# Reading a nanobody interface on a BolA-like protein

The surface this nanobody covers on its target, a BolA-like protein from Dikarya, is assembled from helices, neighboring loops and a little of a strand. It offers a mixture of hydrophobic, polar and charged side chains.

Target sequence: MFRATGITKLQSSATRFLNAQTTTRRSYTQILSDLERQIHTKLMRSHLQPTSLEVSDISGGCGSMFAINIVSPEFKGLGMVKQHKLVNEVLKEEIKGWHGLQLSTKAE

Starting nanobody: QVQLQESGGGLVQAGGSLRLSCVASGRIDSSTVMVWFRQAPGKERKFVAAIYGEELVYAESVKGRFTISRDNAKNTVHLQMNSLKPEDTAVYYCHSLNMKSFENYWGKGTQVTVSS

In silico complex, binder last:
Amino acid sequence: MFRATGITKLQSSATRFLNAQTTTRRSYTQILSDLERQIHTKLMRSHLQPTSLEVSDISGGCGSMFAINIVSPEFKGLGMVKQHKLVNEVLKEEIKGWHGLQLSTKAE
Amino acid sequence: QVQLQESGGGLVQAGGSLRLSCVASGRIDSSTVMVWFRQAPGKERKFVAAIYGEELVYAESVKGRFTISRDNAKNTVHLQMNSLKPEDTAVYYCHSLNMKSFENYWGKGTQVTVSS
Repeated sequence: MFRATGITKLQSSATRFLNAQTTTRRSYTQILSDLERQIHTKLMRSHLQPTSLEVSDISGGCGSMFAINIVSPEFKGLGMVKQHKLVNEVLKEEIKGWHGLQLSTKAE
Repeated sequence: QVQLQESGGGLVQAGGSLRLSCVASGRIDSSTVMVWFRQAPGKERKFVAAIYGEELVYAESVKGRFTISRDNAKNTVHLQMNSLKPEDTAVYYCHSLNMKSFENYWGKGTQVTVSS
């Protein structure tokens, strides 16, 4: 299942930081990992039906800038600007509060 | 839509205390993480503390000196800052981060200056 690749990447980062801290409390790194996963889930459930998806916070822990790499069959035949527009429409409300988005789109 | 307003910043001598408040207007639910960040001049904004439900999380540099708390009746989050040091000098920002809707909002910040 290709969801595991994105989840594994996010969980690997959170697991590494968690091992460096007390195990009786959730670390902020774990909270950020859950945030990335929830954005990932929203895109996976969208009409875009991604075949590959990576979501990473690139704001230094603020949850306000993200890098998103997305592969979708719904991008087939569209130029990059239109592909980005489809992603922006899915995340329309979330982007209002973000300081930035690094978006990479690919068909198929 | 959420609007956040910080207050309680000011000038304090080292060893002193300040209590910051962040009042949220709009809907805050159980999926919302309330976070304090700070930004020193010429530096990147850094995590200070967060509250998510009953979970309290602190940066290592402030553990034992800072306490985050929430007053749900007033829709307010506090940061009690004790044993302040000059290196705590920064603009402190309140931030909300909804884990289900992906919405996030920032306050305008409040200046904290700790003199030696």

All structures and binding effects here are computed, and none comes from experiment. Residues are numbered sequentially along each chain, without an antibody numbering scheme. Each mutant is built on the running best, initially the starting nanobody, and compared with it.

## A50V and M99Y

Together, A50V in CDR2 and M99Y in CDR3 rank worse than the start. Both add bulk, but neither design has a reliably placed interface, so contacts cannot explain the loss or assign it to one mutation.

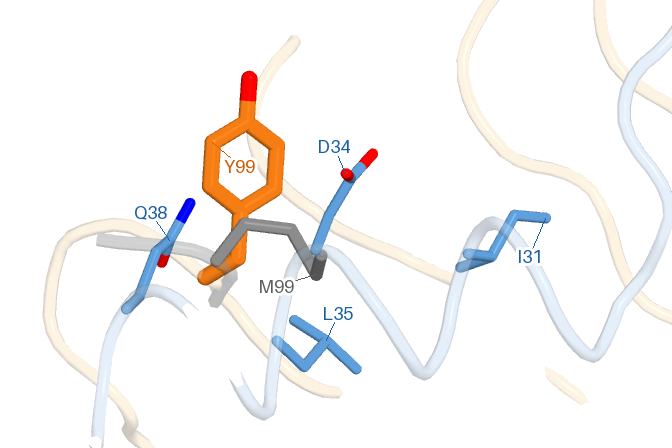
M99Y near target I31, D34, L35 and Q38, with the old side chain gray, the new one orange and target residues blue. Here and below, any dashes link polar atoms that lie close in one sampled model; the description keeps to bonds found in a majority of the models.

## S101T

With S101T in CDR3, predicted binding is essentially unchanged. Threonine keeps the hydroxyl and adds a methyl group. The pose is uncertain with either residue, and the start remains the running best.

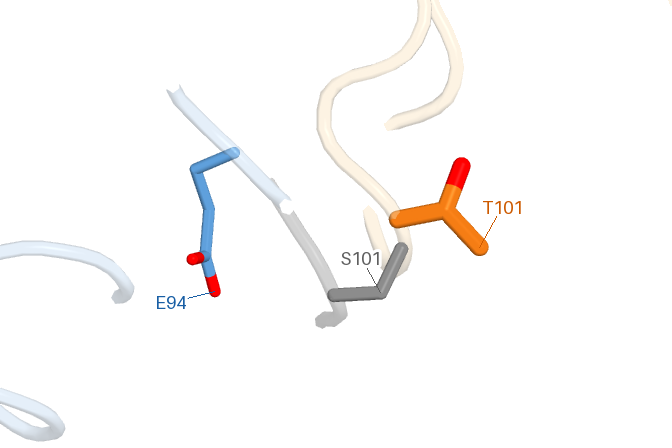
S101T shown with target E94.

## E103N

E103N, also in CDR3, ranks about level with the start and is not kept. Replacing an acid with a shorter, neutral amide leaves the nanobody's placement unresolved.

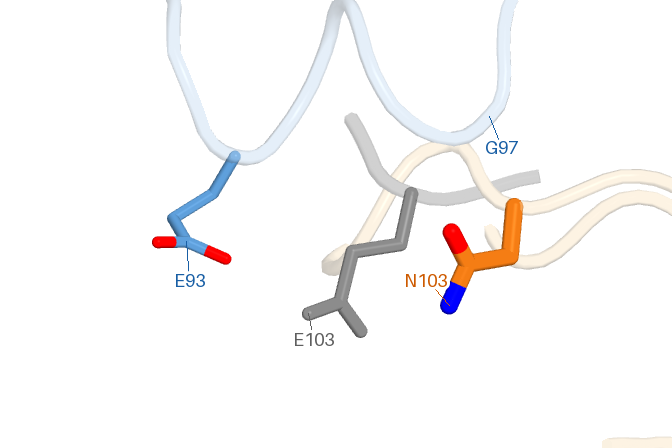
E103N alongside target E93 and G97.

## N104D

The CDR3 mutation N104D is predicted to stabilize the complex. The asparagine design has no dependable pose, whereas this mutant settles with D104 hydrogen-bonded to H99 in a target loop. Aspartate is nearly the same shape as asparagine, so the likely advantage is its charged carboxylate, a good partner for histidine. This mutant becomes the running best.

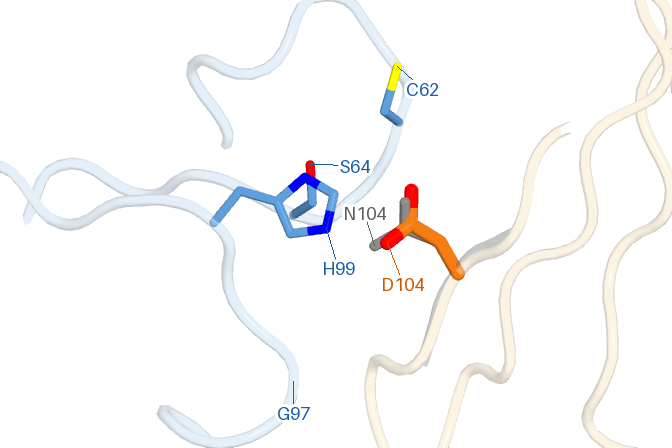
N104D with target C62, S64, G97 and H99, the old binder laid onto the new pose.

## E54S

E54S in CDR2 is expected to hurt, and D104 remains the only mutation carried forward. Binder E54 has no persistent contact with the target, yet with serine the pose becomes uncertain. Direct contacts do not explain this result.

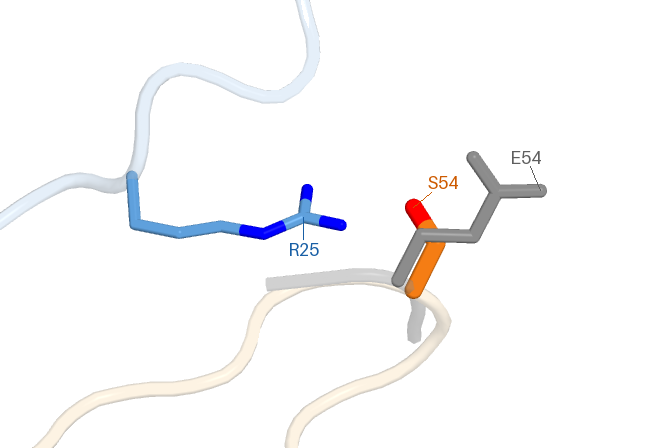
E54S beside target R25.

## D104A

Predicted binding is greatly reduced by D104A. Alanine cannot make aspartate's side-chain hydrogen bond to target H99, and the mutant has no well-defined placement. Aspartate outranks both asparagine and alanine, which suggests that the carboxylate itself matters.

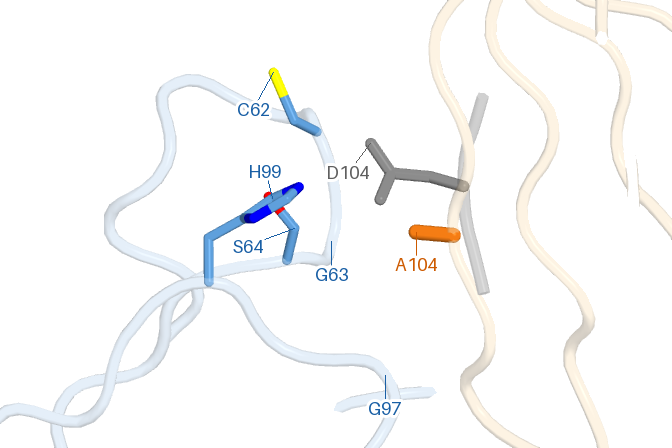
D104A among target C62, G63, S64, G97 and H99.

## L97I and M99W

The CDR3 pair L97I and M99W ranks far worse. In the running best, binder L97 rests against target G63, while M99 lies on helical I31 and L35 and hydrogen-bonds through its backbone to Q38. The mutant cannot be placed reliably. A rigid indole may fit poorly where methionine can flex, but isoleucine's altered branching could also be responsible.

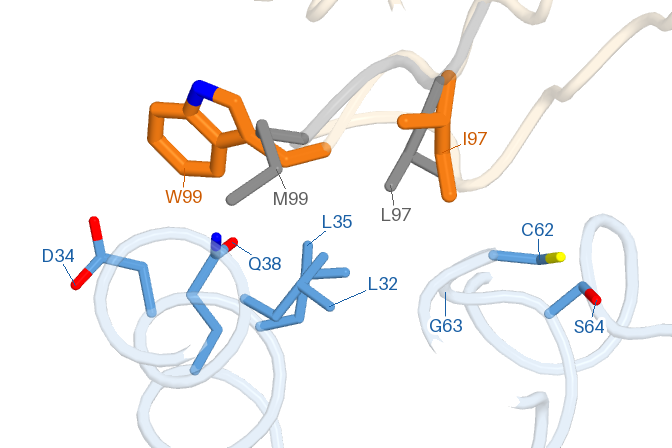
M99W and L97I with target L32, D34, L35, Q38, C62, G63 and S64, the mutant laid onto the earlier pose.

## H95M

H95M, at the base of CDR3, is predicted to destabilize the complex severely. Binder H95 sits against target loop residue C62, and with methionine no convincing pose remains. A flexible chain may be a poor substitute for the ring's flat shape or its polarity.

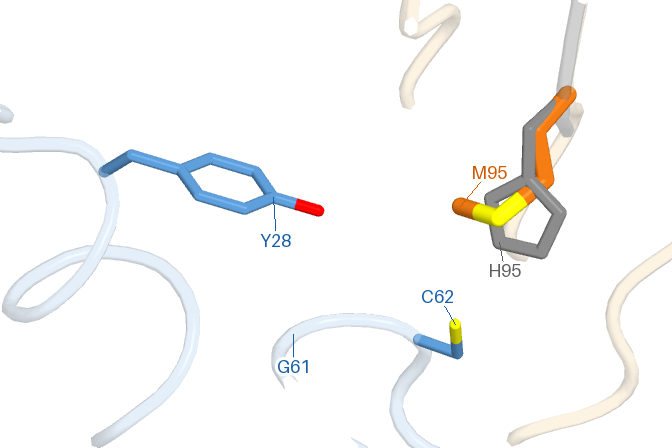
H95M with target Y28, G61 and C62, the mutant laid onto the earlier pose.

## E55D

Shortening the CDR2 acid with E55D reduces predicted binding. Binder E55 forms a salt bridge with target R26, while the aspartate mutant's placement is doubtful. Since the charge is conserved, the missing methylene probably costs the reach needed to meet the arginine.

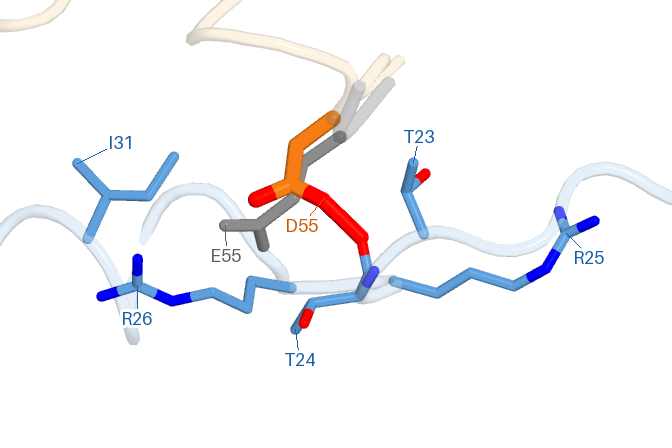
E55D near target T23, T24, R25, R26 and I31.

## F102Y

F102Y in CDR3 greatly improves predicted binding. Phenylalanine already nestles among target L35, I39, F66, E94 and W98. Tyrosine keeps those contacts, also touches G97, and adds hydrogen bonds to Q38 and the backbone of L35.

The two residues differ only by a hydroxyl, so the gain plausibly comes from satisfying polar groups beside a largely hydrophobic pocket without giving up aromatic packing. Y102 joins D104 in the running best.

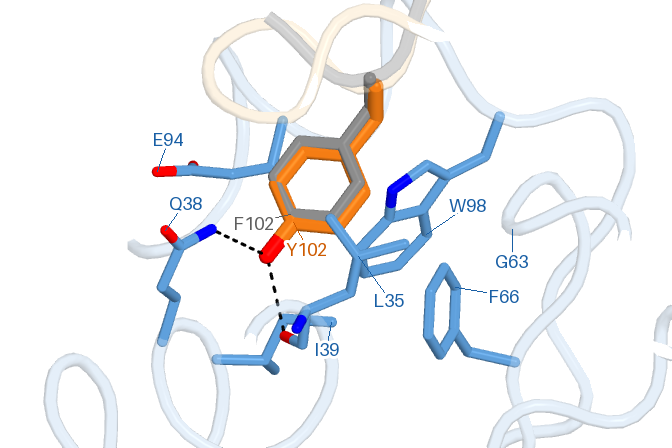
F102Y surrounded by target L35, Q38, I39, G63, F66, E94 and W98.

## V35F

The CDR1 mutation V35F is expected to hurt badly. Binder V35 lies against target Y28, and the phenylalanine mutant loses a trustworthy pose. The larger ring probably takes up space that the target's tyrosine needs.

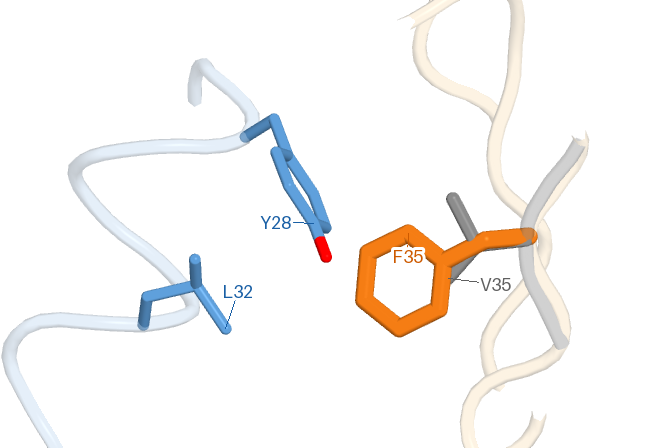
V35F with target Y28 and L32, the mutant laid onto the earlier pose.

## A50W

A50W in CDR2 ranks far below the running best. Binder A50 also touches target Y28, and tryptophan leaves the docking uncertain. Crowding is the likely cause. The earlier loss with A50V fits that reading, although M99Y accompanied it.

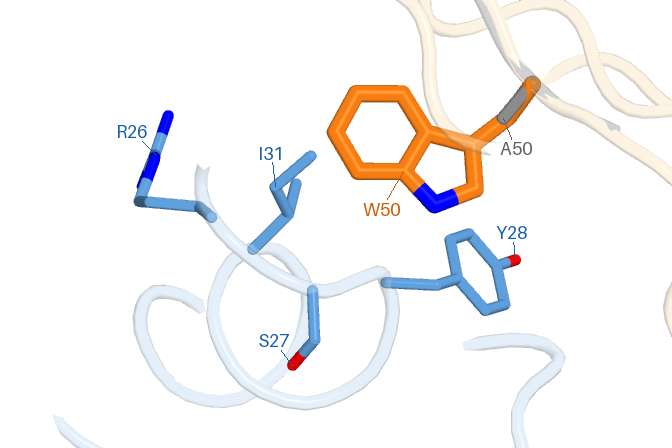
A50W with target R26, S27, Y28 and I31, the mutant laid onto the earlier pose.

## V57Q

With V57Q in CDR2, predicted binding falls sharply. Binder V57 makes close contact with target S27 and Y28, but the glutamine mutant has no settled position. A longer, polar side chain presumably cannot reproduce valine's compact hydrophobic fit.

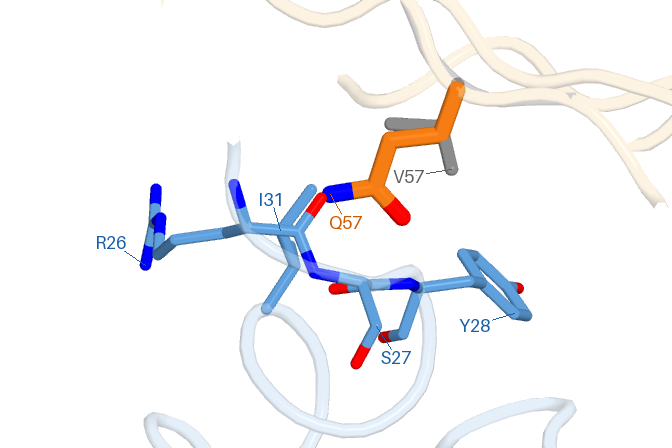
V57Q with target R26, S27, Y28 and I31, the mutant laid onto the earlier pose.

## V35I and L56K

Combining V35I in CDR1 with L56K in CDR2 is predicted to be strongly destabilizing. Beforehand, binder V35 meets target Y28 and L56 only grazes R25; afterwards, the pose is unreliable. Isoleucine may crowd the tyrosine, or lysine may repel the arginine. This mutant cannot separate the two effects.

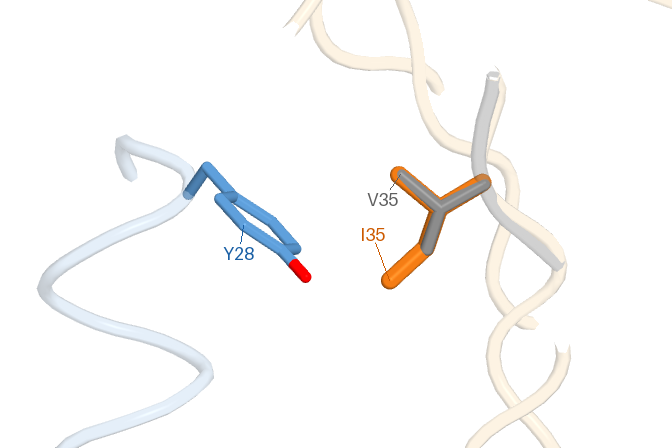
V35I with target Y28, the mutant laid onto the earlier pose.

## V57G

V57G ranks much worse. Glycine removes the CDR2 side chain that meets target S27 and Y28, loosens the backbone, and leaves the complex poorly defined. With both glycine and glutamine losing, the position appears to need valine's modest nonpolar bulk.

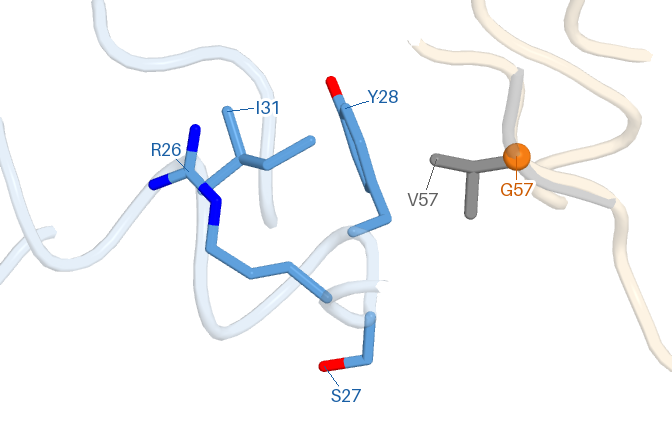
V57G with target R26, S27, Y28 and I31, the mutant laid onto the earlier pose.

## V33L and Y58F

V33L in CDR1 and Y58F in CDR2 are together expected to help, and both are kept. Binder V33 only brushes target Y28 and I31, whereas the longer leucine packs against I31. Position 58 has no lasting target contact with either ring. Elsewhere, binder E55 gains contact with I31, and L97 loses its contact with G63. Better coverage of I31 is a plausible explanation, but neither mutation is tested alone.

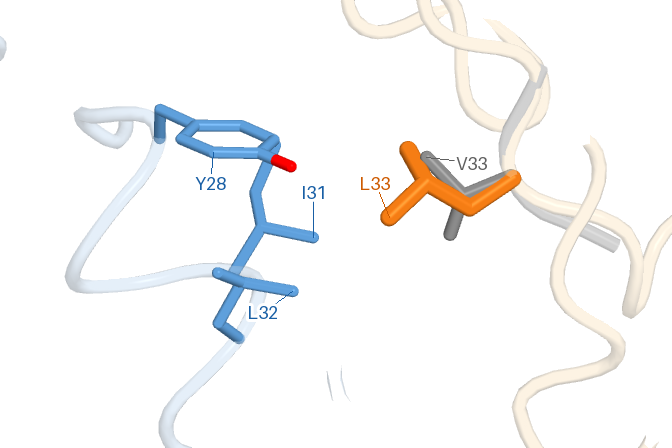
V33L with target Y28, I31 and L32, the old binder laid onto the new pose.

## The resulting nanobody

The best design overall carries V33L, Y58F, F102Y and N104D. It ranks far better than the start, and its interface is predicted with confidence.

Final nanobody: QVQLQESGGGLVQAGGSLRLSCVASGRIDSSTLMVWFRQAPGKERKFVAAIYGEELVFAESVKGRFTISRDNAKNTVHLQMNSLKPEDTAVYYCHSLNMKSYEDYWGKGTQVTVSS

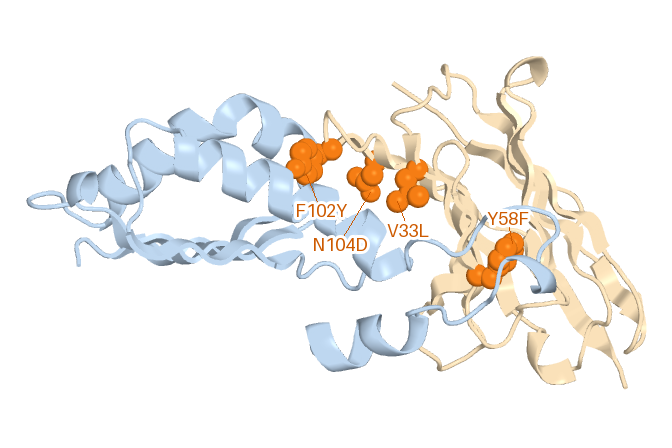
The whole final complex, with the target pale blue, the binder pale orange and side chains that differ from the start as orange spheres.

## What this target wants from a binder

The predictions favor a closely fitted hydrophobic interface with well-placed polar partners. In CDR3, they prefer tyrosine at 102, packing among target L35, I39, F66 and W98 while making hydrogen bonds, and aspartate at 104, facing target H99. In CDR2, they prefer the longer acid, E55, opposite target R26.

Target Y28 is modelled against binder V35, A50, V57 and framework F47, and the first three appear best left small and nonpolar. Target I31 is covered by binder L33, Y52, E55 and M99, while target C62 meets binder H95 and framework W106.

The predictions argue against large rings at binder 35 and 50, glycine or glutamine at 57, methionine at 95, a shorter acid at 55, and removing the charge at 104. They also favor E54 over serine, for reasons the contacts do not reveal. Aromatic replacements for binder M99 deserve caution, though they are tested only alongside other mutations.